Mutating a minibinder against acylphosphatase

Target, an acylphosphatase from Bacillota: MVRYYFRFTGRVQGVGFRFFVSMNAEKCRLTGYVRNLPDGSVEAEVQGTASAVEKFLDMTQNDAYHFIRIDHIERSERPLKEGEKKFRVAY

Starting binder, 67 residues: GEEREEEKRRLLERYLPEFVRDLVSYYTKSPEPKRELAAMSGEEARRLFAARLREFFRMMAKELAER

A model of the two together, with the target as the first chain:
């Protein structure tokens, strides 16, 4: 089990990206959250197996639809969060 | 058949509300997007949201085809 923080920069707000991230995280059985930041970027934390996190990133980078453009992904490891059962979107 | 129609319904029920909330929250909770929306004519706003919905439905069709 691992936990990662991600920060996505690009055309990622107002284009359904938080929904897209949440769908991908759920398909990979990850827990965590996603939210918009005031600077126009989107941050997320995801927790699950290392292979599930890699699949999630692959889906998010490679399957994004027309209006999503990811220009940069910042990635760092975080401590595990006990008892986290769902992936949530902050609106 | 009935199974494909039910799966289509489950995908929409699961994902359409989340997609709509992403768009609506962006245009109602952030100062610059809120000002942009307020400056649009009704026709401009309709075209914007229609384009976003078309992309959502293209993605749902892809998800359904992969299942």
């Amino acid at each position: 089990m691992v936990r990662y923080y991600f920060r996505f920069t690009g055309r990622v707000q107002g284009v359904g990206f938080r929904f897209f991230v949440s769908m991908n995280a759920e398909k990979c059985r990850l827990t965590g959250y996603v939210r918009n930041l005031p600077d126009g970027s989107v941050e997320a934390e995801v927790q699950g197996t290392a292979s599930a996190v890699e699949k999630f990133l692959d889906m998010t980078q490679n399957d994004a639809y027309h209006f999503i453009r990811i220009d940069h992904i910042e990635r760092s490891e975080r401590p595990l969060k006990e008892g986290e059962k769902k992936f949530r979107v902050a609106y | 058949g009935e199974e494909r129609e039910e799966e289509k319904r489950r995908l929409l029920e699961r994902y359409l509300p989340e997609f709509v909330r992403d768009l609506v929250s962006y245009y109602t909770k952030s100062p610059e997007p809120k000002r942009e929306l307020a400056a649009m004519s009704g026709e401009e706003a309709r075209r914007l949201f229609a384009a976003r919905l078309r992309e959502f439905f293209r993605m749902m069709a892809k998800e359904l085809a992969e299942r």

The target site includes a loop (Gln13 to Gly16), the following helix (Arg18, Phe19, Phe20, Met23, Glu26, Lys27) and the aromatic loop residues Tyr65, Phe67 and Tyr91. The binder meets it with helices 1 and 3. All structures and outcomes here are computed, and none reflects a measured affinity. Each trial mutates the best design so far, called the incumbent.

Trial 1. What does R21I/D22I, in helix 1, do to the starting design? Prediction: It is expected to hurt greatly, and no reliable complex emerges. Binder Arg21 lies against target Tyr91, while binder Asp22 pairs with target Arg18 and hydrogen-bonds to the backbone of Gly16 and Arg18. Isoleucine's side chain cannot make those polar bonds, a plausible cause, though either mutation could be responsible.

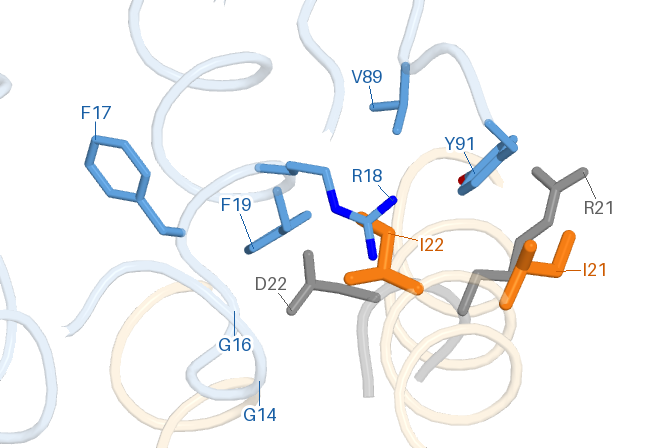
R21I/D22I near target Gly16, Arg18 and Tyr91, with old side chains gray, new ones orange and target residues blue. Throughout, dashed lines are the polar contacts of just the one model drawn; the text goes by what most predictions agree on, which may be fewer bonds.

Trial 2. How does the helix 1 charge reversal E18R fare? Prediction: It comes out far ahead and becomes the incumbent. The glutamate hydrogen-bonds to target Tyr91; the arginine instead lies along target Phe19 and forms a salt bridge with Glu26. A long, positive side chain seems to suit an aromatic ring with an acid beside it.

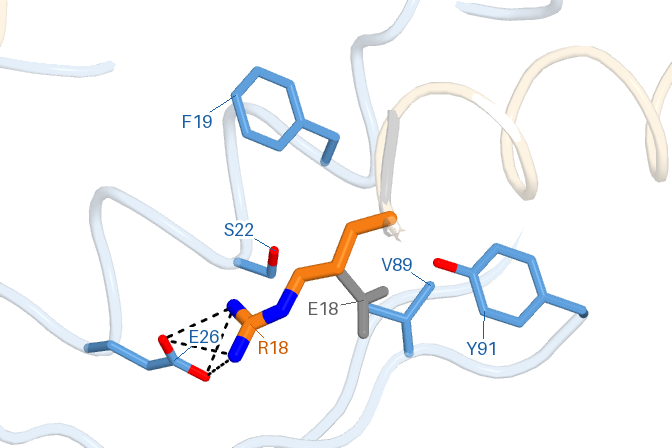
E18R with target Phe19, Glu26 and Tyr91.

Trial 3. What follows from Y26D/E55A? Prediction: The pair scores above the incumbent and is carried forward. In helix 1, Asp26 keeps the tyrosine's contacts with target Gln13 and Gly14, adding a salt bridge to Arg18 and hydrogen bonds to Asn36 and the Gly14 backbone. Binder Tyr27 now bonds to that backbone too. In helix 3, Ala55 gives up target His66 and rests against Tyr65 and Phe67. The richer polar network may explain the gain, but neither mutation is tested alone.

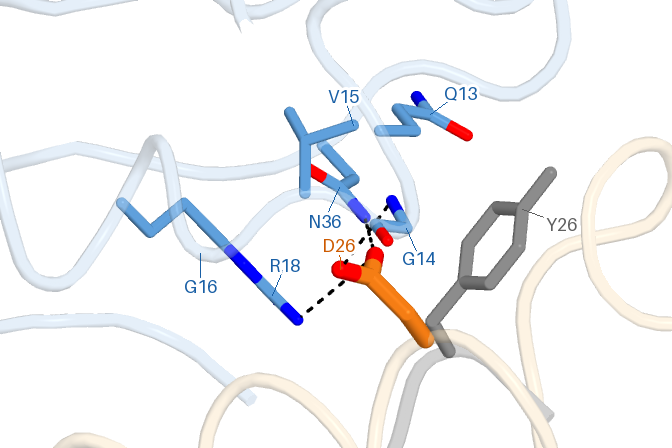
Y26D with target Gln13, Gly14, Arg18 and Asn36.

Trial 4. Does E2P/M59L help or hurt? Prediction: It is expected to help, and both mutations join the incumbent. Binder position 2 has no lasting target contact either way. In helix 3, Leu59 retains the methionine's contacts with target Phe20, Met23 and Tyr65 but leaves Phe19. The less flexible leucine may fit this hydrophobic patch better, although the proline could contribute.

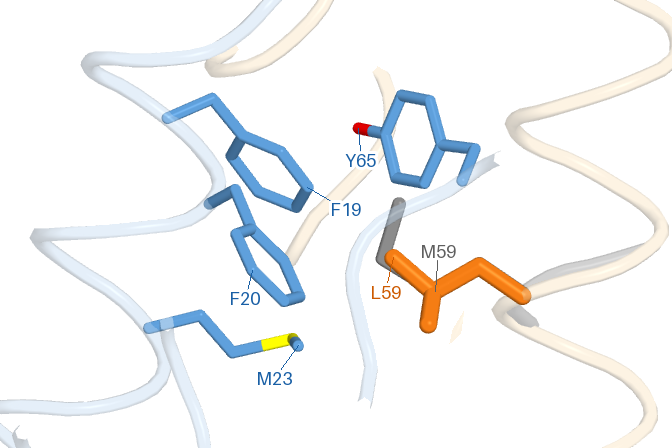
M59L with target Phe19, Phe20, Met23 and Tyr65.

Trial 5. Where does R52L/A55F, in helix 3, land? Prediction: It scores about level, so the incumbent stays. Leu52 keeps target Val15 but loses Phe67 and the arginine's hydrogen bond to the Gly14 backbone. Phe55 trades target Phe67 for Phe20 and Ile68. New hydrophobic contact perhaps offsets the lost bond.

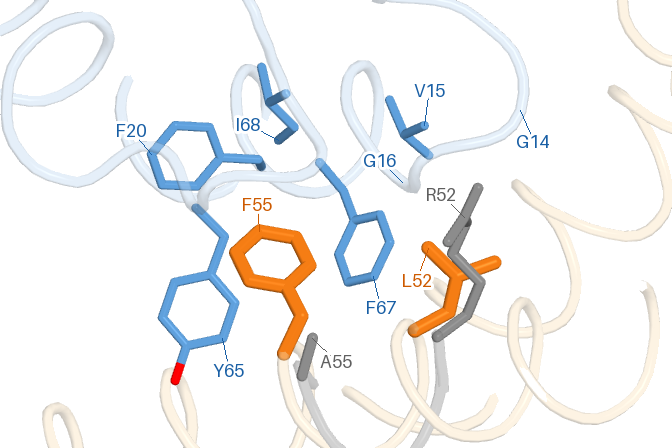
R52L/A55F with target Gly14, Phe20, Phe67 and Ile68.

Trial 6. What is the effect of R18K/D22Y? Prediction: Little changes, and the pair is not kept. Binder Lys18 preserves the bridge to target Glu26 but lacks the hydrogen bond to Ser22 that the incumbent's arginine makes. Tyr22 loses the aspartate's bridge to target Arg18 and gains contact with Val89, which may compensate.

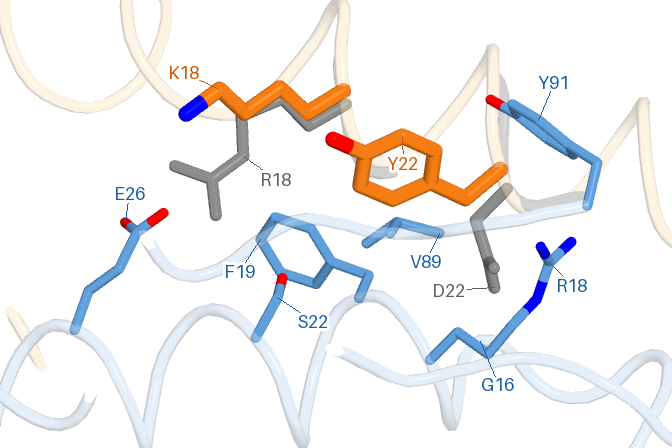
R18K/D22Y with target Arg18, Ser22, Glu26 and Val89.

Trial 7. What if R18E restores the starting glutamate? Prediction: The variant is less likely to bind, by the model. Glutamate still touches target Phe19, but the bonds to Ser22 and Glu26 disappear. An acid is probably a poor neighbor for the target's negative Glu26.

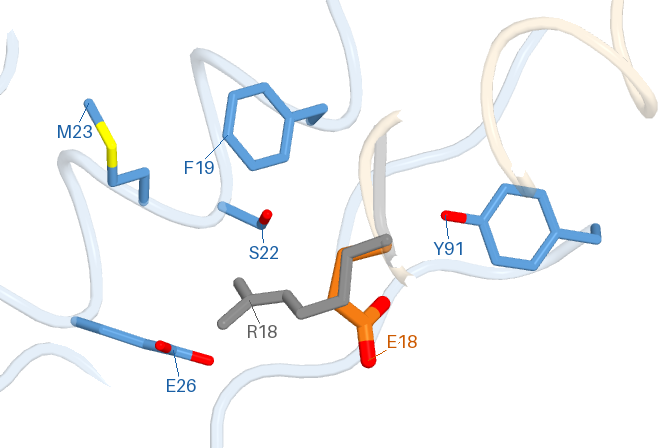
R18E with target Phe19, Ser22 and Glu26.

Trial 8. How does R18Q/Y27N compare? Prediction: It falls far behind, with no dependable placement on the target. Neutral glutamine cannot form the arginine's salt bridge to target Glu26, and asparagine may be too short to reach Gly14 as the tyrosine does. Their effects cannot be separated.

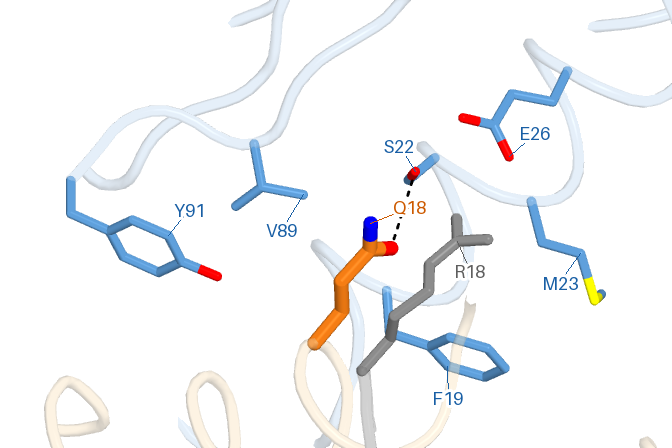
R18Q with target Phe19, Ser22 and Glu26.

Trial 9. What happens with F19K/F56I? Prediction: It scores far below the incumbent, and the binding geometry is uncertain. Both binder phenylalanines, one from each contacting helix, press against target Phe19, and binder Phe19 also covers target Gly16. A charge and a smaller branched side chain presumably disrupt this aromatic cluster.

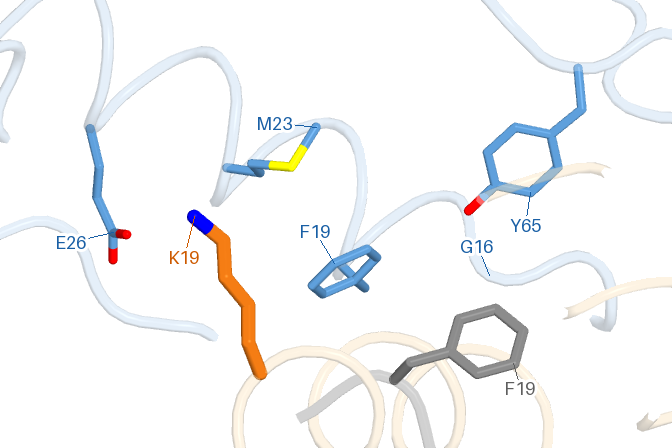
F19K laid onto the incumbent's pose, near target Gly16 and Phe19.

Trial 10. Which way does Y15L/R52I move the design? Prediction: It comes out behind. Leu15, in helix 1, keeps the tyrosine's partners, target Phe19 and Met23. Ile52 still meets target Val15 and Phe67 but loses the Gly14 hydrogen bond, and binder Arg14 loses its bridge to target Glu26. Those polar losses may matter here because no Phe55 offsets them, unlike in trial 5.

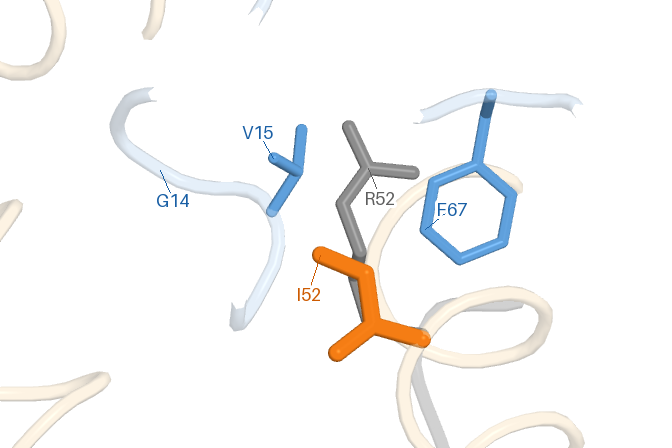
R52I with target Gly14, Val15 and Phe67.

Trial 11. What should be expected of F19W/Y27Q? Prediction: The variant is much less likely to bind, by the model, which finds no convincing complex. Tryptophan may be too bulky for the space by target Gly16 and Phe19, while Y27Q removes the ring that lies against target Gly14.

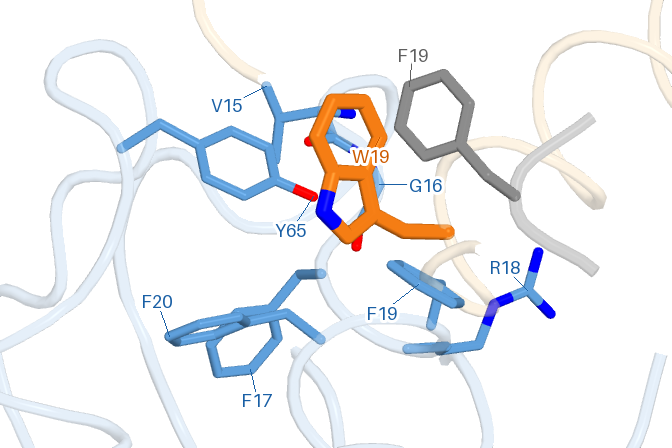
F19W laid onto the incumbent's pose, near target Gly16, Phe19 and Phe20.

Trial 12. How does Y15F/E66K score? Prediction: It roughly ties and is not adopted. Phe15 keeps target Phe19 and Met23, suggesting that the tyrosine's hydroxyl is dispensable. Near the end of helix 3, Glu66 only grazes target Lys27; lysine puts a like charge there, with no evident net cost.

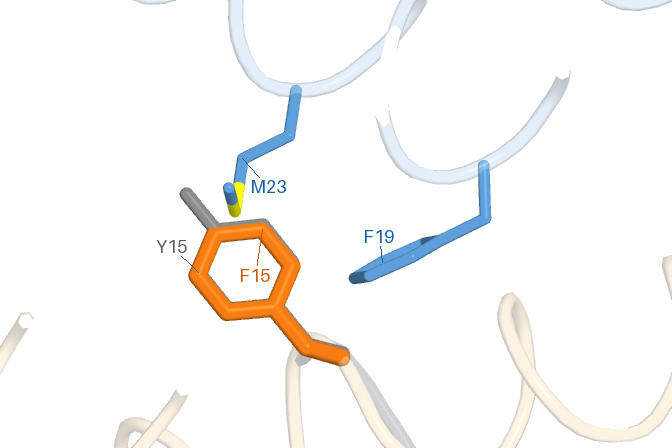
Y15F with target Phe19 and Met23.

Trial 13. What does D22F/K29Y do in helix 1? Prediction: It is expected to hurt badly. Phe22 touches target Arg18, Phe19 and Val89 but forfeits the salt bridge. Tyr29 loses the lysine's faint contact with target Tyr91, which binder Arg21 also leaves. Since Tyr22 is tolerated in trial 6, the missing bridge is unlikely to be the whole explanation.

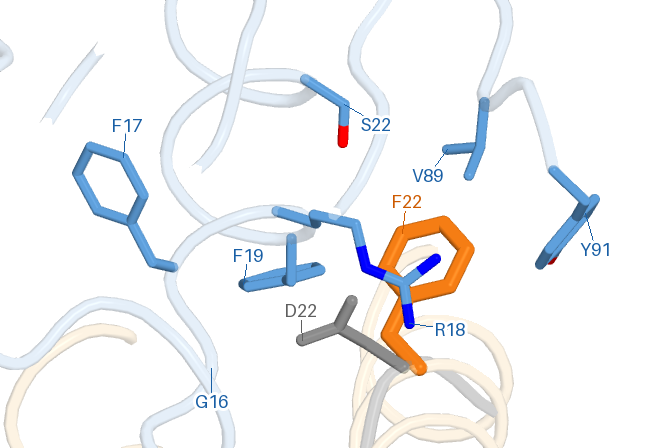
D22F with target Arg18, Phe19 and Val89.

Trial 14. Does Y15F/S25D shift the ranking? Prediction: It finishes about even, leaving the incumbent in place. Phe15 again holds the same partners. In helix 1, Asp25 replaces the serine's hydrogen bond to target Arg18 with a salt bridge and stays against Tyr91, apparently an equal exchange.

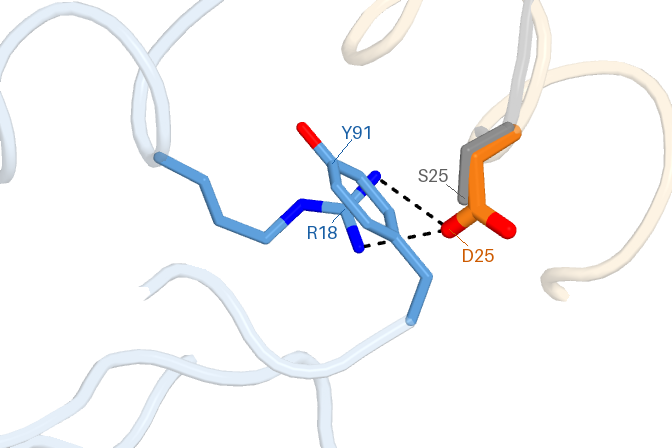
S25D with target Arg18 and Tyr91.

Trial 15. How does R21Y/A55I perform? Prediction: It comes out far behind. Tyr21 still meets target Tyr91, and Ile55 still meets Tyr65 and Phe67, while binder Asp22 exchanges contact with target Gly16 for Tyr91. These modest changes do not explain so large a drop.

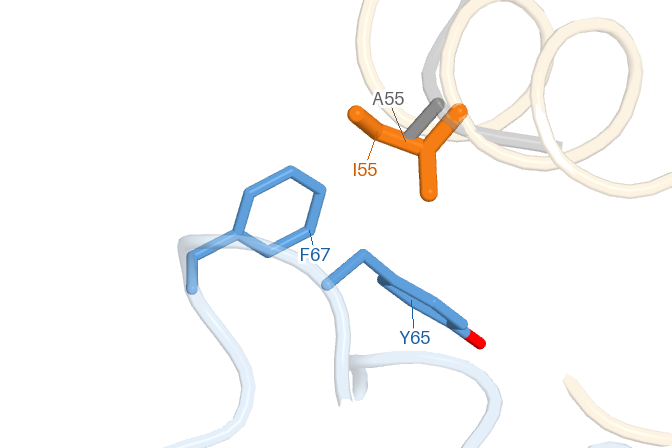
A55I with target Tyr65 and Phe67.

Trial 16. What comes of F19Y/R52V? Prediction: It scores far below the incumbent and yields no trustworthy pose. Tyrosine adds a hydroxyl where the binder's ring meets target Gly16 and Phe19, and valine cannot reproduce the arginine's bond to Gly14. Either change could be costly.

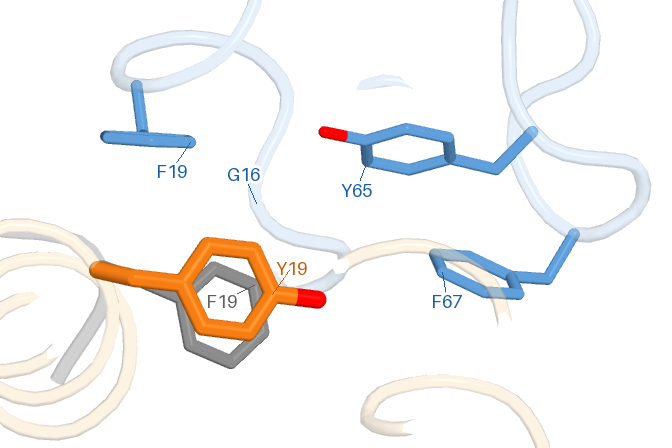
F19Y with target Gly16, Phe19, Tyr65 and Phe67.

Trial 17. What does S25D do alone? Prediction: It scores about the same and is not retained. The salt bridge to target Arg18 forms again, perhaps adding little because binder Asp22 and Asp26 already pair with that arginine. Comparison with trial 14 suggests that Y15F is neutral too.

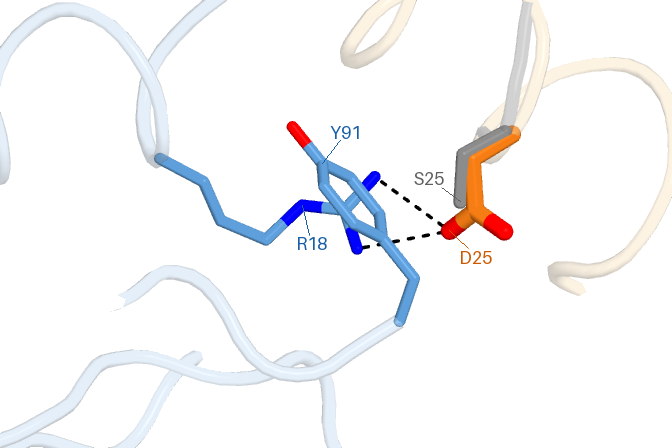
S25D beside target Arg18 and Tyr91.

Trial 18. And R18K alone? Prediction: It is expected to hurt. Lysine touches target Phe19 but here bonds to neither Ser22 nor Glu26. Positive charge thus seems insufficient without arginine's reach and branched hydrogen-bonding group. By inference, D22Y makes up for this loss in trial 6.

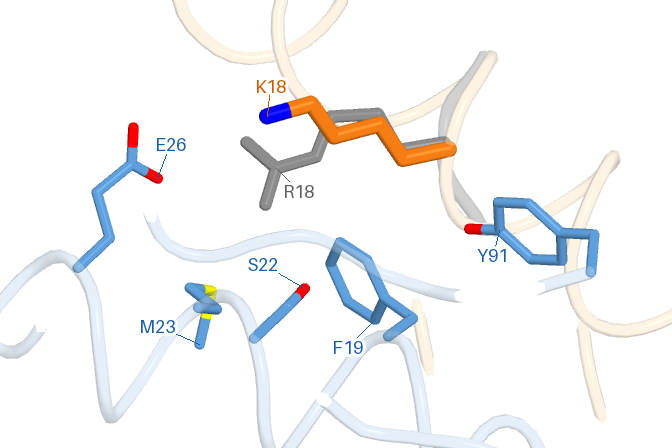
R18K with target Phe19, Ser22 and Glu26.

Trial 19. Where does F19W/R52V rank? Prediction: It lands far below the incumbent, without a credible bound arrangement. The larger ring may crowd target Gly16 and Phe19, while valine removes the side-chain bond to Gly14. Every replacement of binder Phe19 fares very poorly, though each comes with a second mutation.

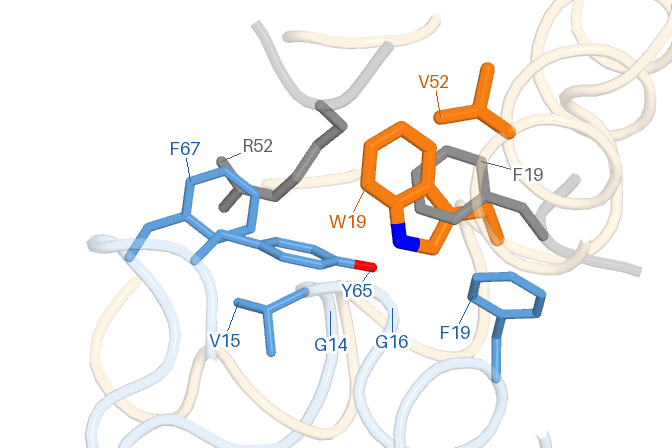
F19W/R52V laid onto the incumbent's pose, near target Gly14, Gly16, Phe19 and Phe67.

The best design overall carries E2P/E18R/Y26D/E55A/M59L, has a confidently modelled interface and comes out far ahead of the start in the prediction: GPEREEEKRRLLERYLPRFVRDLVSDYTKSPEPKRELAAMSGEEARRLFAARLRAFFRLMAKELAER

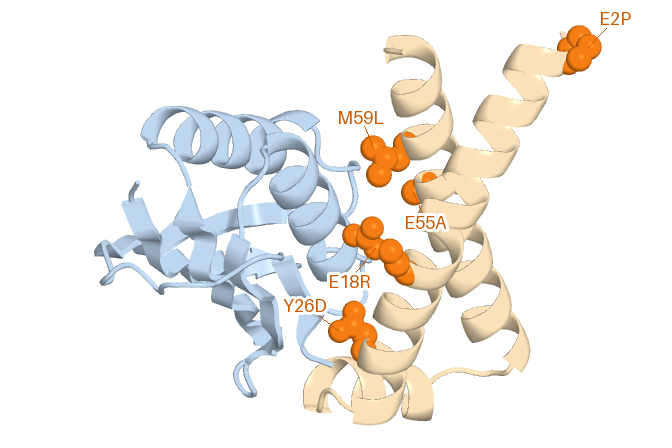
The final complex, with the target pale blue, the binder pale orange and side chains that differ from the start as orange spheres.

On binder helix 1, the predictions most clearly favor arginine at position 18, spanning target Phe19, Ser22 and Glu26; lysine and glutamate each do worse. They also favor aspartates at 22 and 26 around target Arg18 and the adjoining loop, although that evidence comes from paired mutations and Tyr22 is tolerated in one pairing. A further acid at 25 brings no predicted gain. Binder Tyr27 and Arg52 appear worth keeping for their hydrogen bonds to the target's Gly14 backbone.

For the hydrophobic surface, the predictions favor binder Phe19 and Phe56 against target Phe19, tyrosine or phenylalanine at 15, and binder Ala55 and Leu59 beside target Tyr65. They argue against the tested combinations that alter binder Phe19, shorten Tyr27, put isoleucine or phenylalanine at 22, or place a beta-branched side chain at 52 or 55.